An antibody Fv against a Bacillaceae sporulation protein

The starting design was an antibody Fv lying across a mostly helical face of a sporulation protein from Bacillaceae. All the structures and binding effects I describe are model predictions, and experiments might show something different.

The target sequence: MDQSLTYLQEVLSNYTEEIDAIRDIDEKISTNQYPSENLFSRDLDEEESRILREIILKEIHHANESGDHERGYQLHEVYELLY

The starting design: VH: EVQLVESGGGLVQPGGSLRLSCAASGFTFSDYYMNWVRQAPGKGLEWVGEIKKKAVGYTTHYAESVKGRFTISRDDSKNSLYLQMNSLKTEDTAVYYCARVKIEYPPYGGVDVALDPWGQGTTVTVSS VL: DIVMTQTPLSLSVTPGQPASISCKSSQSRLFDLSSLLLNWVLQKPGQSPQRLIYEASNRDSGVPDRFSGSGSGTDFTLKISRVEAEDVGVYYCMQLLGRPTFGQGTKLEIK

Predicted structure:
């Protein structure tokens, strides 16, 4: 699994019980074994992309606050694709 | 110097077509997403659409007001962005700007997104 | 789409006096993130827009310190401590959280 997608799944685990769309996105990543974040982004609809963009933006700022630069870098890669 | 220059504006009748160009220089054009933004006379700014870069498949998105009528394309070998406008309406009368989407990841973290630079604009007038 | 609402839409100011412009954004669907990608831009007469403020409160390079941005949540303010003749133009708040959306603009004129 792509390294960025591994970090993304970790992030999503915090939201799967609250937001149905996040559960669907997490399921896509788990079942489809995307070789890249680029191929993953192509399977998202507009609503999924909007939701994910907000979560990723929040988590990038959180990673910065905690000093986790590798996680921040990997989430930036996904953010740019979805923007 | 980072620069964008629009061209191709003019007078066209309703139902007509027009193709705008935006020439880029001073930066690696293929690394950036590009936007079109318009401004009707005496009115505010309105986003028209976006084209992404090759690495993400050149995907495009459009404002609802132009979807189905306008097509954004780019030619990275010519550092050029295009807006094909079909089925033009009088409400499409505006100055059309191209703008670069600059997404930065500051060392202290977070994300900064800007439309920077903007071109000087090209005027489209749709009138009978 | 995130709706940006500016007040006032027009402002006439005596040189040397302060000016204040308000911008209110609609909330995002999951989080209140509007300030993170909130910009203020100025369009001077006959020119294209130029950024003044990013992240709601940070001045862009070369912007005079008489310009200041503030606000959080959904309510944002641009202040000019002492208006000068070169400050005339139309001011827009703009969000880049989703597809770019702009406030209606505030036209600043000198009395």
């Amino acid at each position: 699994m792509d390294q960025s997608l591994t970090y993304l799944q970790e992030v999503l685990s915090n939201y799967t019980e609250e937001i149905d769309a996040i559960r669907d996105i997490d399921e896509k990543i788990s079942t489809n074994q995307y070789p890249s974040e680029n191929l993953f982004s192509r399977d998202l609809d507009e609503e999924e992309s909007r939701i994910l963009r907000e979560i990723i933006l929040k988590e990038i700022h959180h990673a910065n606050e905690s000093g986790d630069h590798e996680r921040g870098y990997q989430l930036h890669e996904v953010y740019e694709l979805l923007y | 110097e980072v620069q964008l220059v629009e061209s191709g504006g003019g007078l066209v009748q309703p139902g007509g077509s027009l193709r705008l160009s935006c020439a880029a220089s001073g930066f690696t054009f293929s690394d950036y997403y590009m936007n079109w933004v318009r401004q009707a006379p005496g009115k505010g700014l309105e986003w028209v659409g976006e084209i992404k870069k090759k690495a993400v498949g050149y995907t495009t998105h459009y404002a609802e007001s132009v979807k189905g009528r306008f097509t954004i394309s780019r030619d990275d070998s010519k550092n050029s962005l295009y807006l094909q406008m079909n089925s033009l309406k009088t409400e499409d009368t505006a100055v059309y700007y191209c703008a670069r989407v600059k997404i930065e990841y500051p060392p202290y973290g977070g994300v900064d997104v800007a439309l920077d630079p903007w071109g000087q604009g090209t005027t489209v007038t749709v009138s009978s | 789409d995130i709706v940006m609402t500016q007040t006032p839409l027009s402002l006439s100011v005596t040189p040397g006096q302060p000016a204040s412009i308000s911008c209110k954004s609609s909330q995002s669907r999951l989080f209140d993130l509007s300030s993170l990608l909130l910009n203020w831009v100025l369009q001077k007469p006959g020119q294209s827009p130029q950024r003044l403020i990013y992240e709601a409160s940070n001045r862009d390079s070369g912007v005079p310190d008489r310009f200041s941005g503030s606000g959080s949540g959904t309510d944002f303010t641009l202040k000019i401590s002492r208006v000068e003749a070169e400050d005339v133009g139309v001011y827009y708040c703009m969000q880049l959280l989703g597809r770019p959306t702009f406030g209606q603009g505030t036209k600043l004129e000198i009395k």

Binder residues carry HC or LC for the heavy or light chain, unprefixed residues belong to the target, and numbering runs sequentially along each chain. In CDR-H3, HC V111 rested against target L57, I60 and Y79, while HC I103 and HC V113 joined HC Y33 of CDR-H1 around Y83. From CDR-L1, LC L30 and LC F31 covered a patch including Y15, I51 and I55. Each variant was made from the best design so far, which I call the parent sequence.

Introduced into the parent sequence, HC V113Q produced a predicted loss in binding and was set aside. Glutamine traded valine's packing on Y83 for a hydrogen bond to Y79, and HC Y105 lost its bond to the H76 backbone. The new polar contact apparently did not cover those costs.

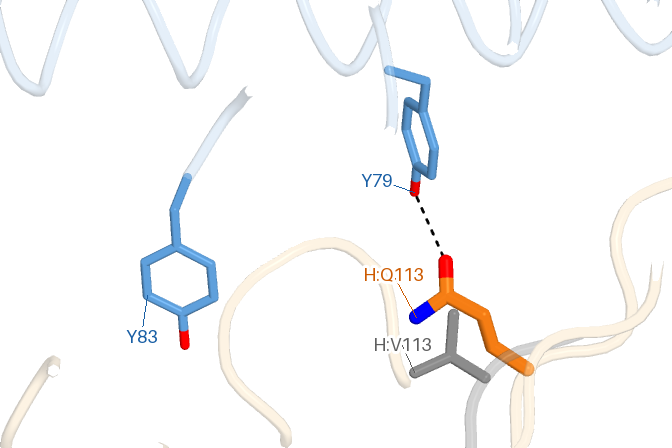
HC V113Q beside target Y79 and Y83, with the old side chain gray, the new one orange and target residues blue. In every panel, a dashed line is a polar contact in that particular model; the description keeps to bonds found in a majority of the models.

HC E104F + HC G110S, both in CDR-H3, probably left binding far weaker, as the model found no reliable placement for the binder. The glutamate had made no lasting contact, while the glycine grazed I60, H61, N64 and H76. A side chain there may have crowded the target, though either mutation could have been responsible.

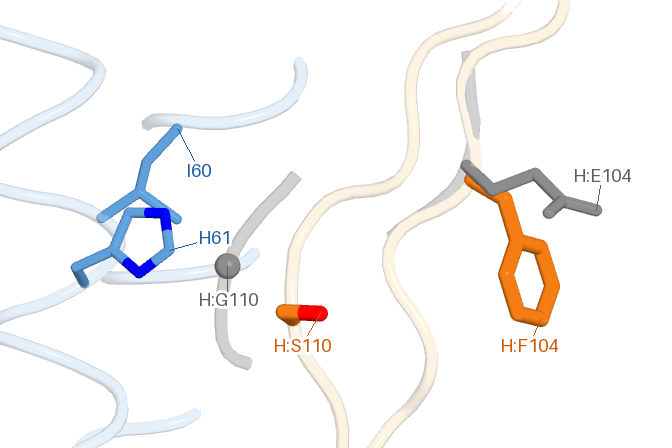
HC E104F + HC G110S laid onto the parent's pose, near target I60 and H61.

Computed against the parent sequence, HC P106L came out positive for binding and was kept. This CDR-H3 proline had no steady contact, whereas leucine's backbone hydrogen-bonded to N64. Its neighbour HC Y105 gave up the H76 backbone bond and gained contacts with I60 and N64. Removing proline frees a backbone NH and relaxes the chain, which may have let the loop settle.

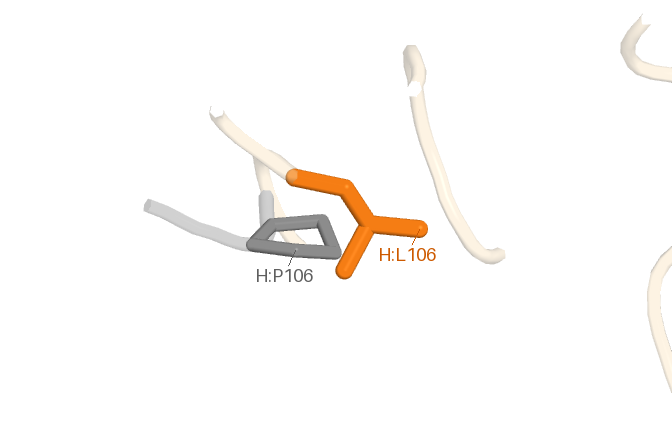
HC P106L in close-up, with no target residue near enough to be drawn.

Here HC G109Y kept predicted binding steady, so the parent stayed. Glycine's backbone bond to H61 gave way to a glancing tyrosine contact with H61 and N64. Along the same loop, HC Y108 took over from HC L106 in bonding to N64, suggesting a roughly even exchange.

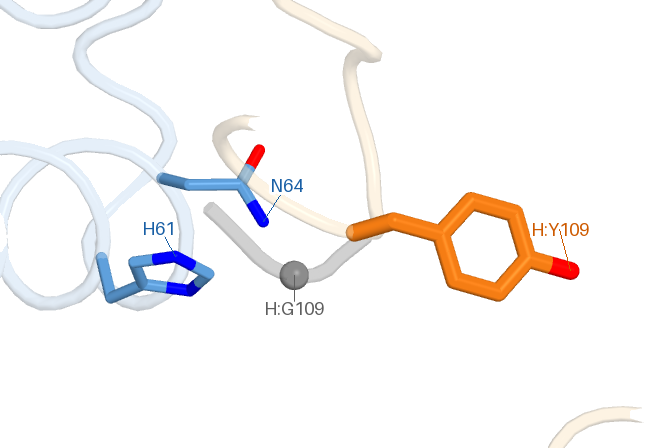
HC G109Y beside target H61 and N64.

The way I read the prediction, HC L106P + LC L37A + LC G98Y was a loss for binding. In CDR-L3, tyrosine replaced glycine's backbone bond to Y83 with packing on R50 and E54 and a hydrogen bond to E54. However, proline forfeited the N64 bond, and alanine in CDR-L1 no longer reached L57. Undoing the earlier gain plausibly contributed.

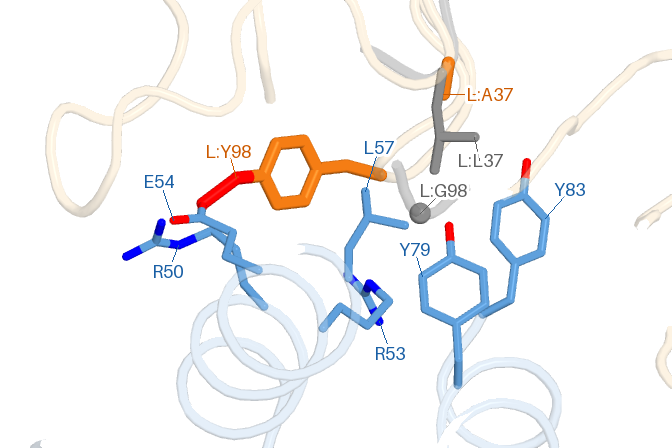
LC L37A + LC G98Y among target R50, R53, E54, L57 and Y83.

Placed in the parent sequence, HC Y105F produced no net change in modelled binding and was not kept. Without its hydroxyl, the ring lost hydrogen bonds to N64 and H69 but still lay against I60, N64, G72, Y73 and H76. The ring seemed to matter most, although a new HC P107 backbone bond to H69 may have compensated.

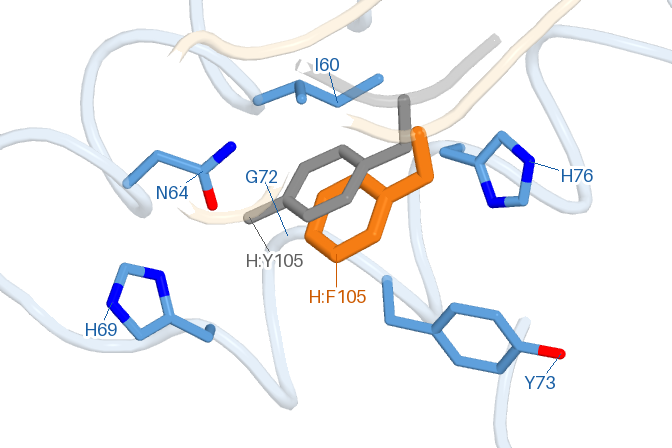
HC Y105F among target I60, N64, H69, G72, Y73 and H76.

Judging by the model, HC V113Q + LC L33V probably left the binder holding far less tightly. Glutamine bonded to both Y79 and Y83, and the shorter CDR-L1 side chain shifted from E54 to L57 while keeping K58. In CDR-H2, HC K53 lost its salt bridge to E80 and HC K52 its bond to L81. These changes did not fully explain so large a drop.

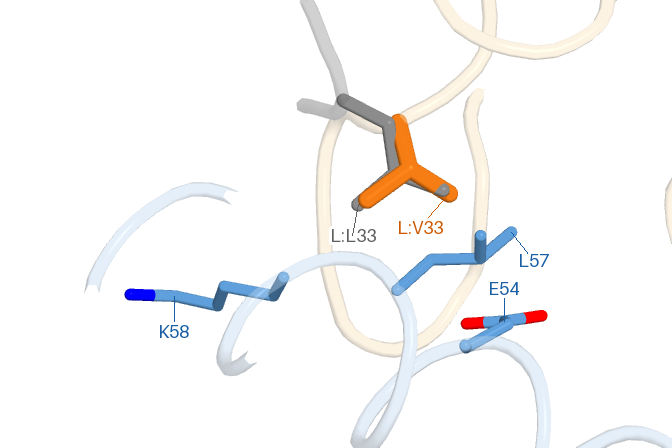
LC L33V beside target E54, L57 and K58.

Computed against the parent, HC I103P + HC G110I was strongly negative for binding, and no trustworthy complex emerged. HC I103 had packed against E80 and Y83, and HC G110 had skimmed I60, H61 and N64. Proline and branched isoleucine both restrict the backbone, so either might have distorted CDR-H3.

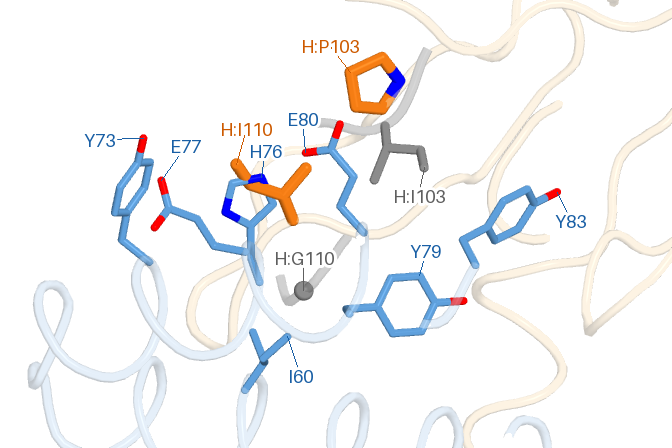
HC I103P + HC G110I laid onto the parent's pose, near target I60, H76, Y79, E80 and Y83.

Here LC R29K + LC L97F held predicted binding level, and the parent remained. Lysine only brushed E54, as arginine had. In CDR-L3, phenylalanine turned leucine's faint contacts into packing on R50, R53 and E54. That gain was perhaps offset as LC L96 lost its bond to Y83 and LC R99 its salt bridge to E46.

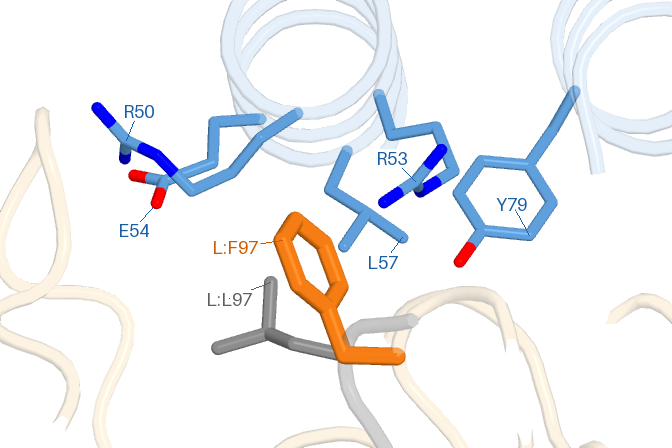
LC L97F among target R50, R53, E54, L57 and Y79.

As I saw it, HC Y33V + HC V56A + LC L30S was a non-event for computed binding, and it was not carried forward. HC V33 kept Y83 but released E80, HC A56 let go of L81, and LC S30 lost I51 and E54. New packing elsewhere, including HC K52 on Y83, may have helped, but the contacts did not readily explain this tolerance.

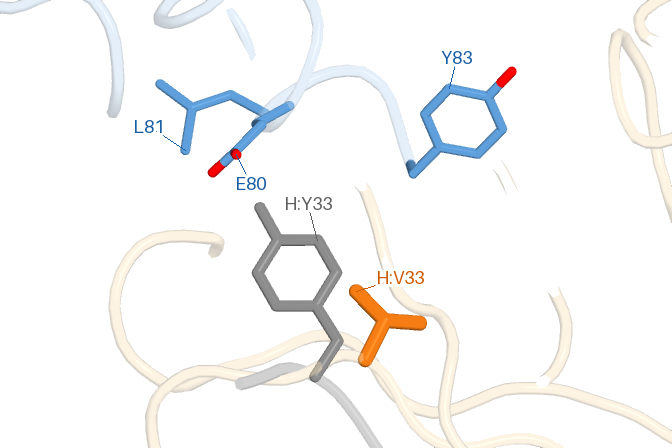
HC Y33V beside target E80, L81 and Y83.

Introduced into the parent sequence, HC V111E produced a large predicted loss in binding, with no dependable bound arrangement. Valine had occupied the hydrophobic patch formed by L57, I60 and Y79. A carboxylate there would have to shed water without a countercharge, a likely reason for the loss.

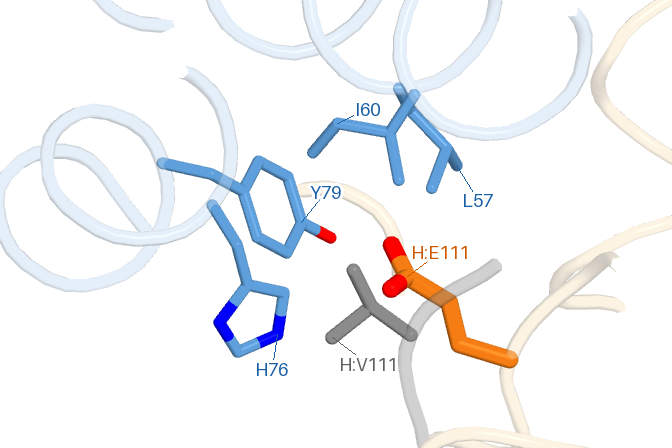
HC V111E among target L57, I60, H76 and Y79.

In all likelihood, HC V56L + HC G110D + LC F31L left binding much weaker, since the model could not place the binder convincingly. HC V56 had contacted L81, and the LC F31 ring had spanned Y15, E54, I55 and K58. Replacing HC G110 again coincided with an uncertain complex, though losing that ring could also have mattered.

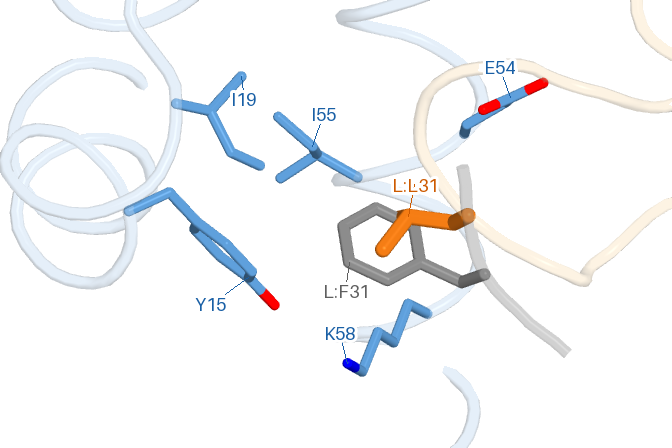
LC F31L among target Y15, I19, E54, I55 and K58.

When HC V111A was computed against the parent, the outcome was strongly negative for binding. Alanine still touched Y79 but fell short of L57 and I60. Together with the glutamate result, this suggested that the position needed both nonpolar character and enough bulk to span the patch.

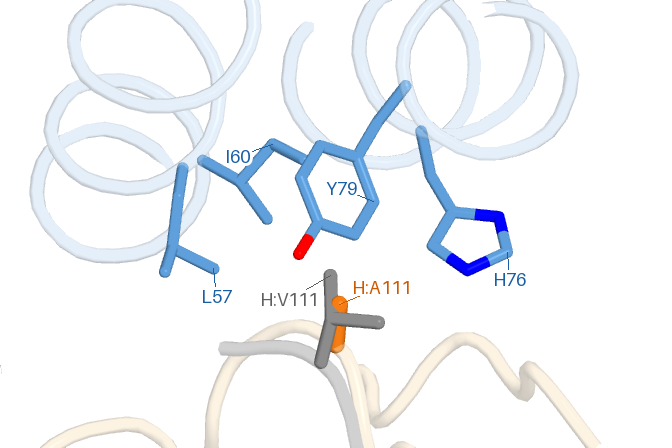
HC V111A among target L57, I60, H76 and Y79.

Here HC A55T, in CDR-H2, left predicted binding about where it was, and alanine stayed. The backbone bond to N38 faded to a light touch, while HC P107 gained a bond to H69. The N38 bond therefore looked replaceable.

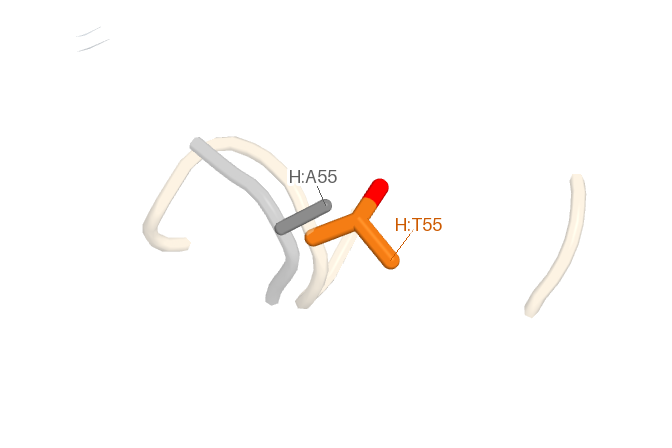
HC A55T in close-up, with no target residue near enough to be drawn.

To my eye, HC Y33T + HC V113S + LC S35L was a large loss for modelled binding, leaving no credible pose. LC S35 had made no regular contact, but both heavy-chain residues had packed against Y83. Making both small and polar may have removed too much support around that ring.

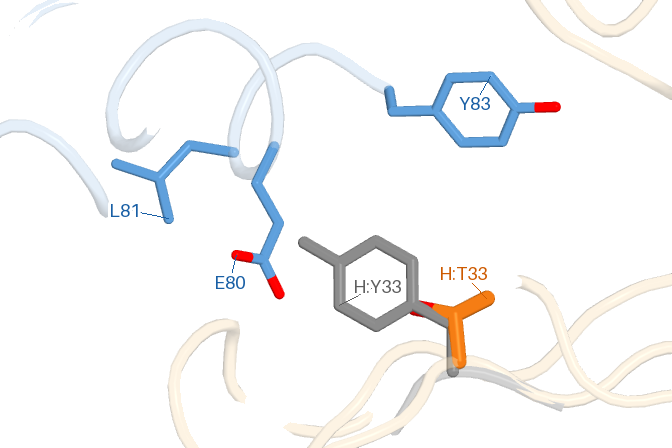
HC Y33T laid onto the parent's pose, beside target E80, L81 and Y83.

Introduced into the parent sequence, HC V113Q + LC G98Y produced a predicted gain in binding and became the new parent. Both positions gave up contact with Y83. Glutamine bonded to Y79, while tyrosine lay against R50 and E54 and hydrogen-bonded to E54. HC Y33 also shifted from E80 to L81. Tyrosine suits such long charged side chains, offering a ring for their stems and a hydroxyl for their tips. Still, both mutations had appeared in losing variants, so the benefit seemed to depend on context.

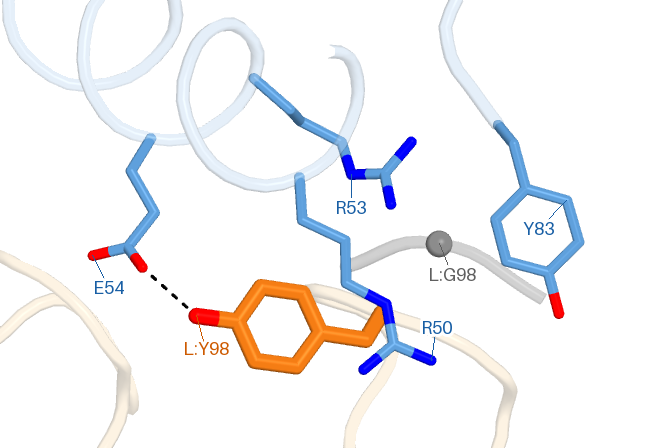
LC G98Y beside target R50, R53, E54 and Y83.

HC Y33F + HC Y58S + LC L37A probably left the binder holding more tightly, according to the model, and all three were kept. Phenylalanine retained the packing on L81 and Y83 without tyrosine's bond to the L81 backbone. HC position 58 made no steady contact before or after, and LC A37 lost L57. Meanwhile, HC V56 packed against L81, HC Q113 bonded to R53, and LC E55 bonded to H61. The gain may thus have been indirect, and I could not assign it to one mutation.

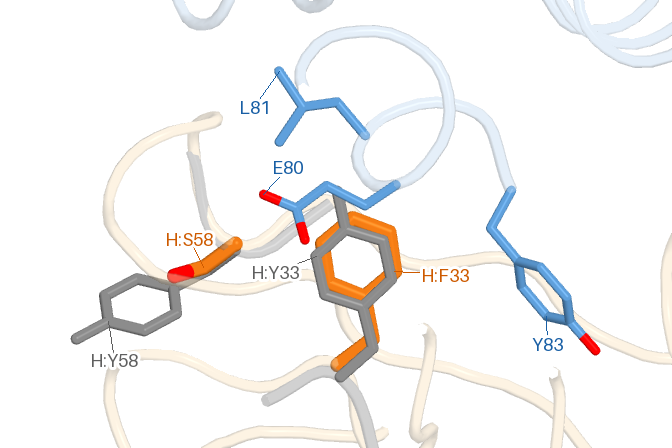
HC Y33F + HC Y58S with target E80, L81 and Y83.

Computed against this parent, HC V111M + LC L97H was negative for binding and was dropped. Methionine kept I60 and Y79 but exchanged L57 for H76. Histidine added packing on R53 and L57 and a bond to Y79, yet LC L30 lost I51 and LC E55 lost H61. The new side chains may have nudged the light chain out of position.

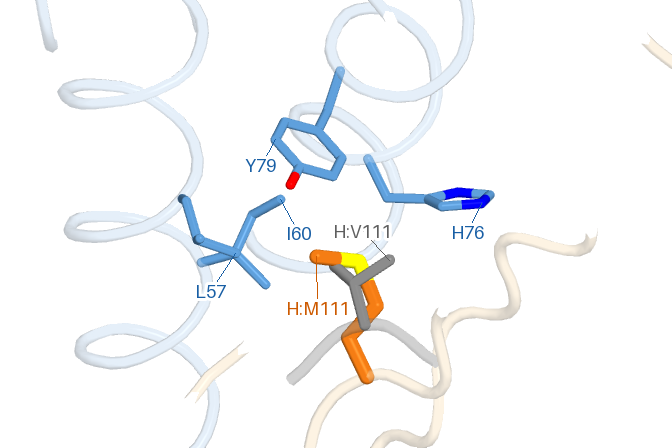
HC V111M among target L57, I60, H76 and Y79.

The best design overall carried HC Y33F + HC Y58S + HC P106L + HC V113Q + LC L37A + LC G98Y. It was predicted to bind far better than the start, with moderate confidence in the modelled interface.

The final design: VH: EVQLVESGGGLVQPGGSLRLSCAASGFTFSDYFMNWVRQAPGKGLEWVGEIKKKAVGSTTHYAESVKGRFTISRDDSKNSLYLQMNSLKTEDTAVYYCARVKIEYLPYGGVDQALDPWGQGTTVTVSS VL: DIVMTQTPLSLSVTPGQPASISCKSSQSRLFDLSSLALNWVLQKPGQSPQRLIYEASNRDSGVPDRFSGSGSGTDFTLKISRVEAEDVGVYYCMQLLYRPTFGQGTKLEIK

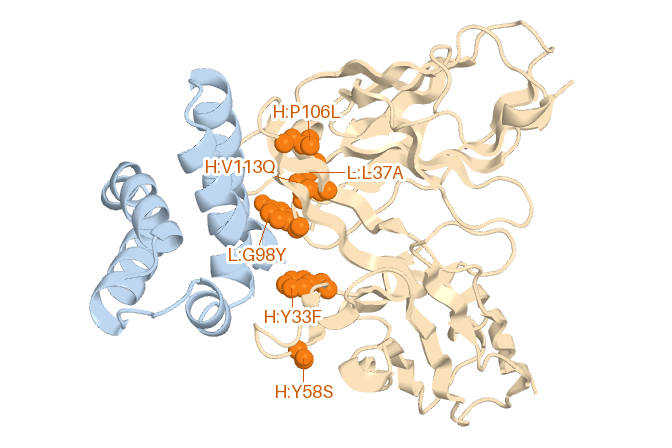
The whole final complex, with the target pale blue, the binder pale orange and side chains that differ from the start as orange spheres.

So what did this target want from a binder? Most clearly, the predictions favored a medium-sized hydrophobic residue, valine, at HC 111, against L57, I60 and Y79. They favored leucine over proline at HC 106, apparently for its backbone bond to N64, and accepted either tyrosine or phenylalanine at HC 105. In combination, they favored glutamine at HC 113 toward Y79 and R53 with tyrosine at LC 98 against R50 and E54. The best model also placed a ring at HC 33 against L81 and Y83, and nonpolar side chains at LC 30 and LC 31 around I55, their backbones bonding to E54, although one variant had tolerated smaller residues at HC 33 and LC 30.

The predictions argued against charging or shrinking HC V111. With less certainty, because other mutations came along, they also argued against replacing HC G110 or making HC 33 and HC 113 small and polar together.